# Antibody mutations against a Flavobacteriaceae response regulatory domain

The target was a response regulatory domain-containing protein from Flavobacteriaceae.

Target sequence: MALLRTVIIDDDDIVTFLQKKQVTKSGLDTEPLVFHDGQEALDFIGNNTSNDMDYLLMLDINMPNMSGWEFLNLLKDIPGNEKCHVVMVTSSIDRKDKRQAANDSHVVDFIEKPVSARNCIKLKGIETLSKYFSED

Starting Fv, with heavy (HC) and light (LC) chains each numbered sequentially: VH: EVQLVESGGGLVQPGGSLKLSCAASGFTFSKYLMNWVRQAPGKGLEWVARINSKGYNYDTYYADSVKDRFTISRDDSKNTAYLQMNNLKTEDTAVYYCARDDIFSGILFAYWGQGTLVTVSS VL: QTVVTQEPSLTVSPGGTVTLTCGSSTGAVTDIHLPNWVQQKPGQAPRGLIGSTDNRLSGTPARFSGSLLGGKAALTLSGVQPEDEAEYYCLLWFLGYIVFGGGTKLTVL

Every structure and outcome here was computed, and no affinity was measured.

## The light-chain loops and HC position 53

Round 1 made LC I32L, where the isoleucine lay against target Pro114 and Ser116. Honestly, the mutant looked like an improvement in the prediction, and it became the parent. Leucine kept both contacts and added target Leu18 and Gln22, probably because branching farther from the backbone extended its reach.

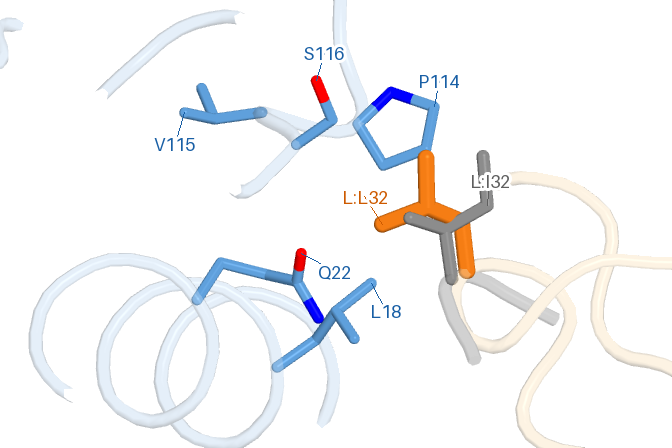
LC I32L near target Leu18, Gln22 and Pro114, with the old side chain gray, the new one orange and target residues blue. These views use one predicted model apiece and draw its polar contacts as dashes; the text goes by what most predictions agree on, which may be fewer bonds.

Round 2 combined HC S53Y + LC L32S, replacing that leucine and a serine hydrogen-bonded to target Asp13. Grafting these onto the parent loosened its predicted grip. HC Tyr53 found no lasting partner and LC Ser32 kept only target Pro114, so either loss could have mattered.

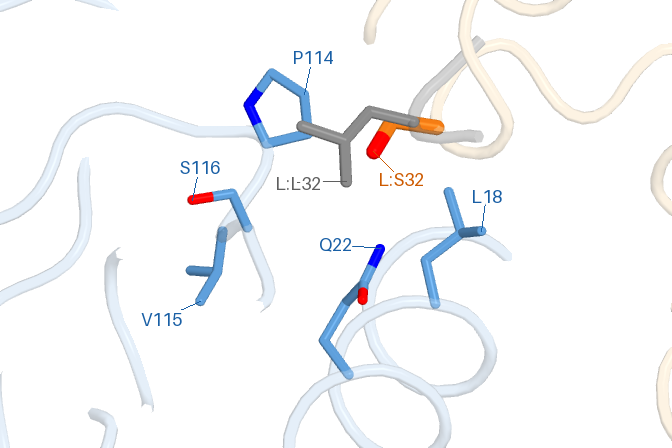
LC L32S near target Leu18, Gln22 and Pro114.

Round 3 tried HC S53R + LC W93V, changing the same serine and a tryptophan covering target Ile14, Val15 and Leu18. The variant was predicted to associate less readily. Arginine formed a salt bridge with target Asp13, but valine reached only Ile14, and hydrogen bonds to target Asp12 and Thr16 disappeared. The losses apparently outweighed the new bridge.

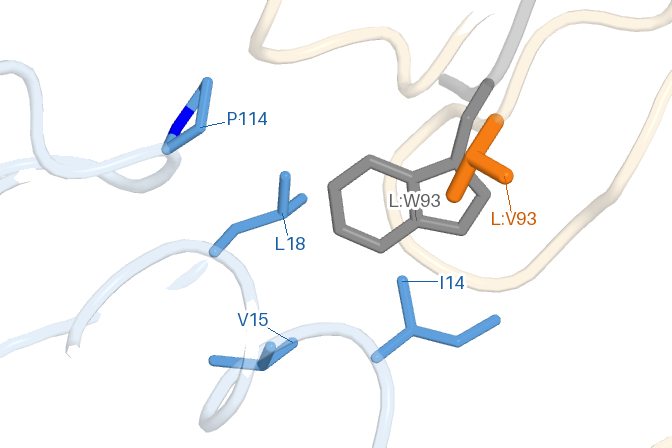
LC W93V beside target Ile14, Val15 and Leu18.

## Around target Phe17 and His36

Round 4 paired HC S53T + G106Y, at the serine bonded to target Asp13 and a glycine grazing target Phe17. With these mutations, the modelled complex formed far less readily. Tyrosine settled against Phe17, while threonine lost the hydrogen bond. Added aromatic contact was evidently not enough, though neither mutation could be blamed alone.

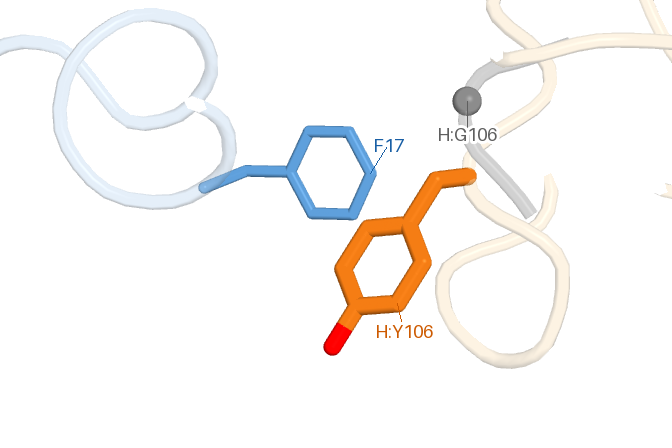
HC G106Y beside target Phe17.

Round 5 made HC S105W + LC L95D, where the serine brushed target Phe17 and the leucine rested on target Lys113. This variant was expected to bind far less tightly. No reliable pose emerged, so crowding by tryptophan and the loss of leucine's nonpolar contact were only guesses.

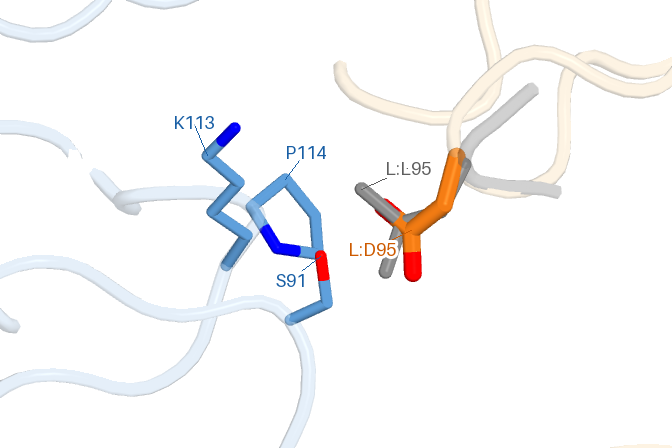
LC L95D laid onto the parent's pose, near target Ser91, Lys113 and Pro114.

Round 6, HC G55R + G106A, replaced glycines that skimmed target His36 and Phe17, respectively. This mutant looked like a big step backward in the prediction. It could not be placed with confidence, leaving no contacts to explain why. Either loop may have needed glycine's small size or backbone freedom.

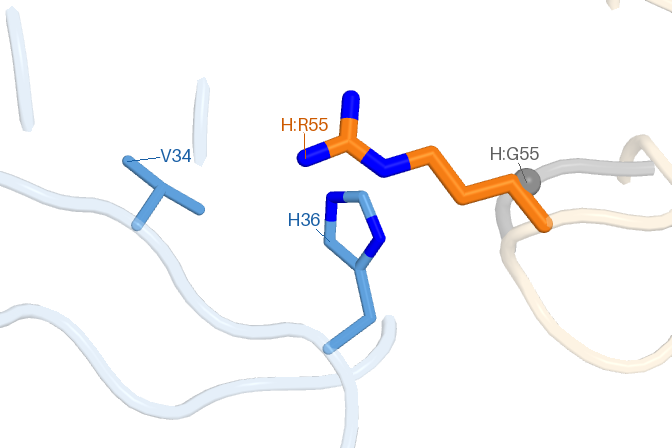
HC G55R laid onto the parent's pose, near target Val34 and His36.

## Target Asp12 and the adjoining helix

Round 7 tried HC L33Y + LC S52G. The leucine touched target Asp13 and Ile14, while the serine touched target Phe17 and hydrogen-bonded to Lys21. Adding the pair weakened the parent's computed grip. Tyrosine bonded to Asp13 but left Ile14, and glycine kept neither of serine's contacts. One new hydrogen bond probably could not repay those losses.

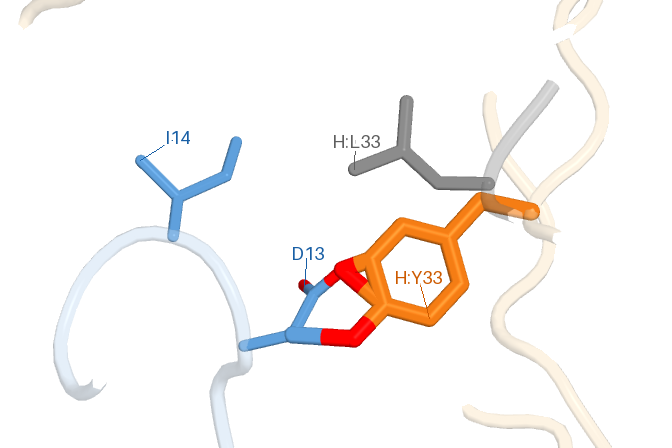
HC L33Y beside target Asp13 and Ile14.

Round 8 made HC R50H + LC L32M. The arginine formed a salt bridge with target Asp12 and leaned on Ile14, while the leucine held its round 1 contacts. The variant associated far less readily in the model. Methionine kept those contacts and added target Val115, whereas histidine lost the bridge and hardly reached Ile14. HC Asp101 also ended up near target Asp13, making the missing positive charge the likelier, though unproven, cause.

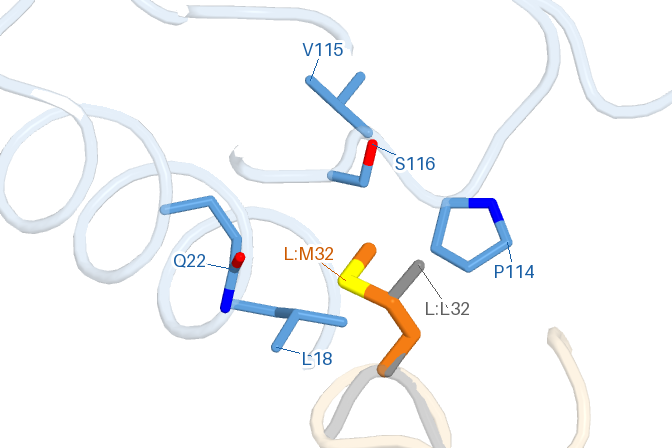
LC L32M near target Leu18, Gln22, Pro114 and Val115.

Round 9 tested LC W93L alone, at the tryptophan spanning target Ile14, Val15 and Leu18. Upon this mutation, the complex was predicted to form far less readily. Like valine earlier, leucine reached only Ile14, and LC Leu32 lost target Leu18. This hydrophobic patch seemed to need the breadth of the indole ring.

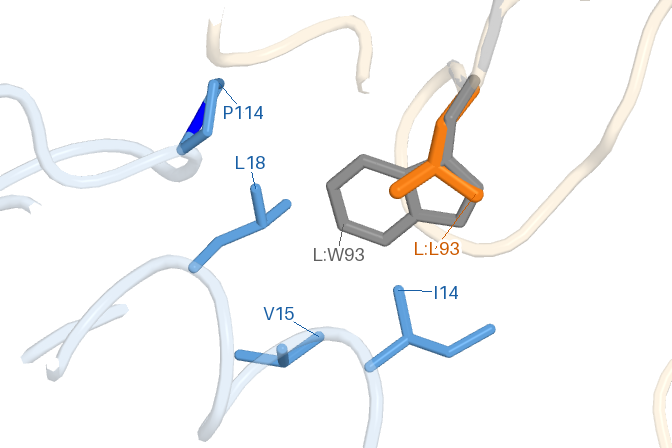
LC W93L beside target Ile14, Val15 and Leu18.

## The heavy-chain loops at target Asp11 to Ile14

Round 10 made HC Y56K. The tyrosine lay across target Asp11, Asp12, Asp13, Thr16 and His36, hydrogen-bonding to the last two. The variant was expected to bind about as well as the parent, which was kept. Lysine touched Asp11 and His36 and formed a salt bridge with Asp13, so charge attraction plausibly made up for the lost ring.

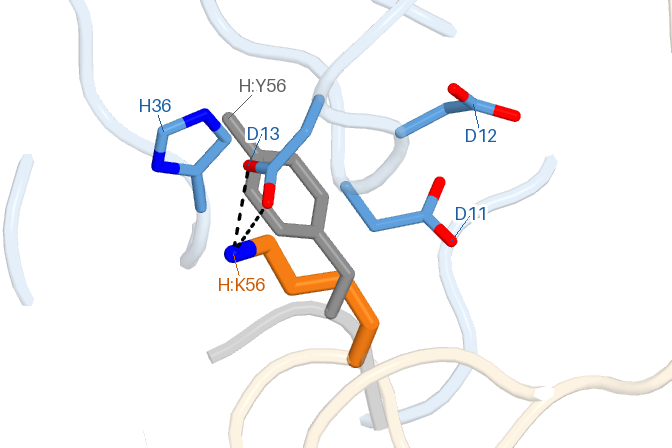
HC Y56K near target Asp11, Asp13 and His36, with the parent laid onto the new pose.

Round 11 replaced the same tyrosine through HC Y56E. Frankly, the prediction made this look like a large step backward. Glutamate kept much of the packing and bonded to the backbone of target Asp13, but brought a negative charge close to that aspartate. Given lysine's result, repulsion was the likely reason.

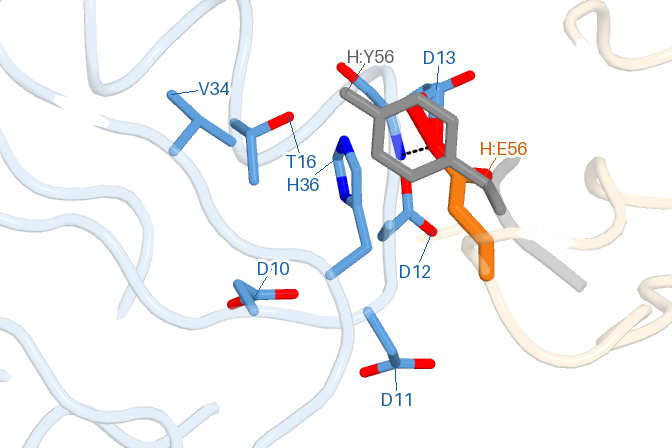
HC Y56E near target Asp11, Asp12, Asp13 and His36.

Round 12 tried HC L108V, at a leucine resting on target Ile14. Grafting it onto the parent greatly loosened the predicted grip. The model gave no dependable pose, but the shorter valine may have failed to reach Ile14.

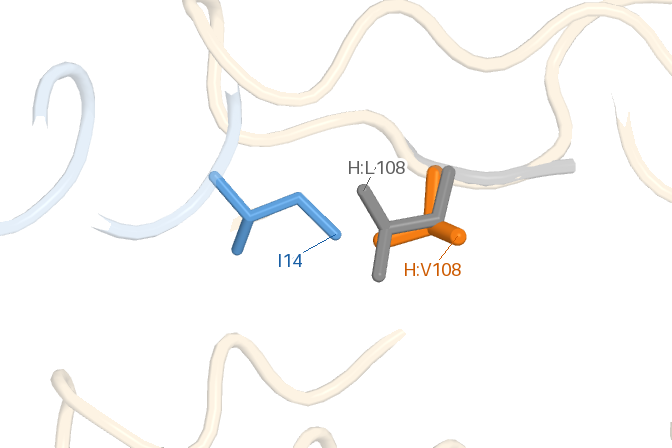
HC L108V laid onto the parent's pose, beside target Ile14.

Round 13 combined HC R50G + Y56M, changing the arginine paired with target Asp12 and the tyrosine across the target's aspartates. Predicted association was far poorer. With no trustworthy pose the cause stayed open, although harm from removing the arginine would have fitted round 8.

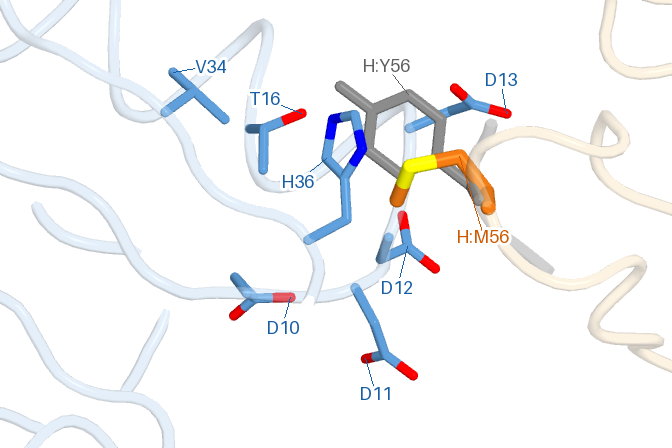
HC Y56M laid onto the parent's pose, near target Asp11, Asp13, Thr16 and His36.

Round 14 made HC K31D + N52Q, where the lysine had no stable target contact and the asparagine touched target Asp13. With both in place, the modelled complex formed more readily, and this became the parent. Glutamine kept that contact and hydrogen-bonded to the backbone of target Asp11 and Asp13, although HC Leu33 lost Asp13 and LC Leu32 lost target Leu18. HC Asp31 found no partner, so glutamine's extra reach was the likelier explanation, but neither mutation was tested alone.

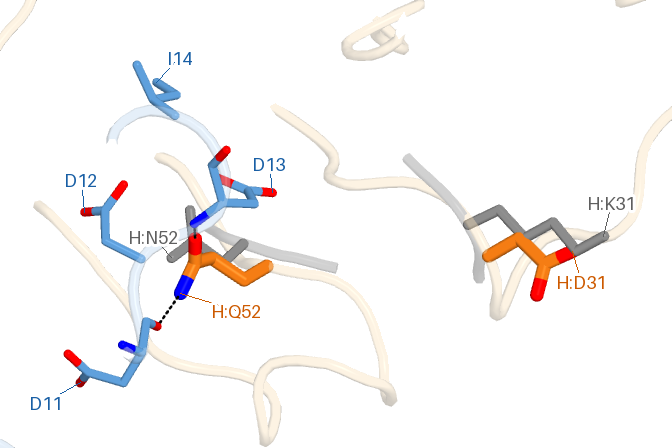
HC K31D + N52Q with target Asp11, Asp12, Asp13 and Ile14.

Round 15 tried HC R50K + LC S52D, at the arginine paired with target Asp12 and the serine bonded to target Lys21. The variant was expected to bind far less tightly than the new parent. Both charges looked complementary on paper, yet no convincing pose emerged. Side-chain shape may have mattered at either site.

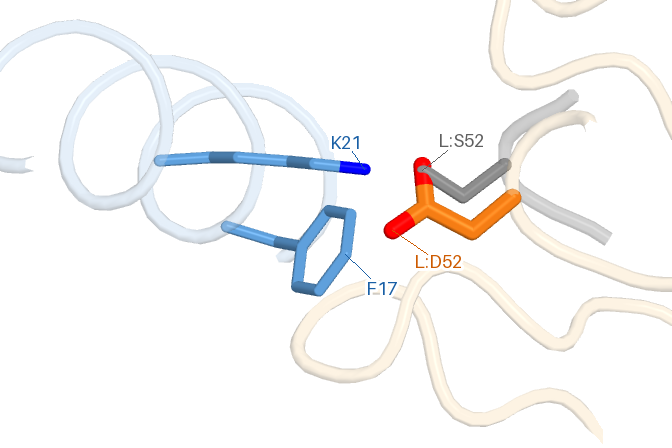
LC S52D laid onto the parent's pose, beside target Phe17 and Lys21.

Round 16 made HC Q52Y, at the glutamine holding the backbone of target Asp11 and Asp13. In the prediction, this mutant looked like a major step backward. Tyrosine bonded to target Asp12 but gave up both backbone bonds, while HC Tyr56 and HC Tyr61 lost their bonds to target Thr16 and Asp12. The bulky ring probably disturbed this polar network.

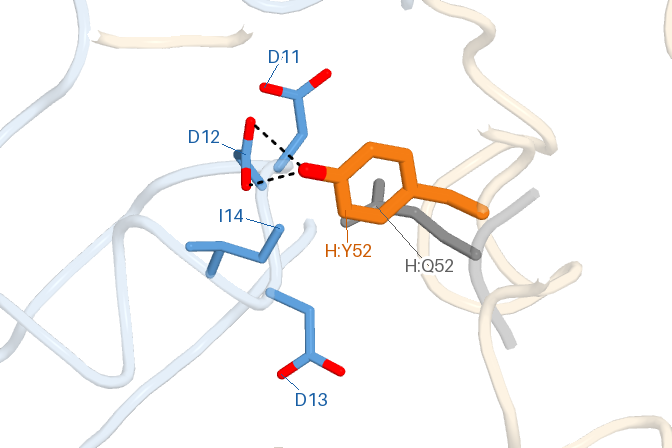
HC Q52Y beside target Asp11, Asp12 and Asp13.

## The whole interface

The best design carried LC I32L + HC K31D + HC N52Q. It was predicted to bind far better than the start, with moderate confidence in its modelled interface.

Final sequence: VH: EVQLVESGGGLVQPGGSLKLSCAASGFTFSDYLMNWVRQAPGKGLEWVARIQSKGYNYDTYYADSVKDRFTISRDDSKNTAYLQMNNLKTEDTAVYYCARDDIFSGILFAYWGQGTLVTVSS VL: QTVVTQEPSLTVSPGGTVTLTCGSSTGAVTDLHLPNWVQQKPGQAPRGLIGSTDNRLSGTPARFSGSLLGGKAALTLSGVQPEDEAEYYCLLWFLGYIVFGGGTKLTVL

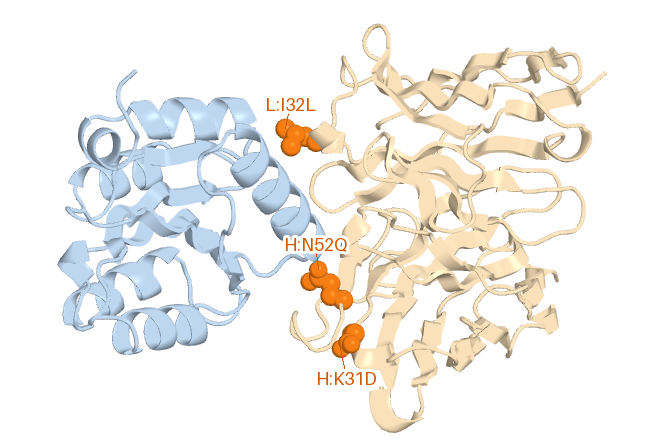
The final complex, with the target pale blue, the binder pale orange and side chains that differ from the start as orange spheres.

At the target's acidic Asp11 to Asp13 stretch, the predictions favored positive charge and well-placed hydrogen bond donors: HC Arg50, Gln52 and Tyr61, with tyrosine or lysine at HC position 56. On the target helix, they favored hydrophobic side chains with enough reach, namely HC Leu108 against target Ile14 and LC Trp93 across target Ile14, Val15 and Leu18. LC Leu32 linked target Gln22 to Pro114 and Ser116, and LC Ser52 kept its bond to target Lys21.

The predictions argued against glutamate at HC 56, tyrosine at HC 52, and smaller side chains at HC 108 or LC 93. Replacing HC Arg50, Ser53, Gly55 or Gly106, or LC Ser52, also fared poorly, though that evidence came only from paired mutations.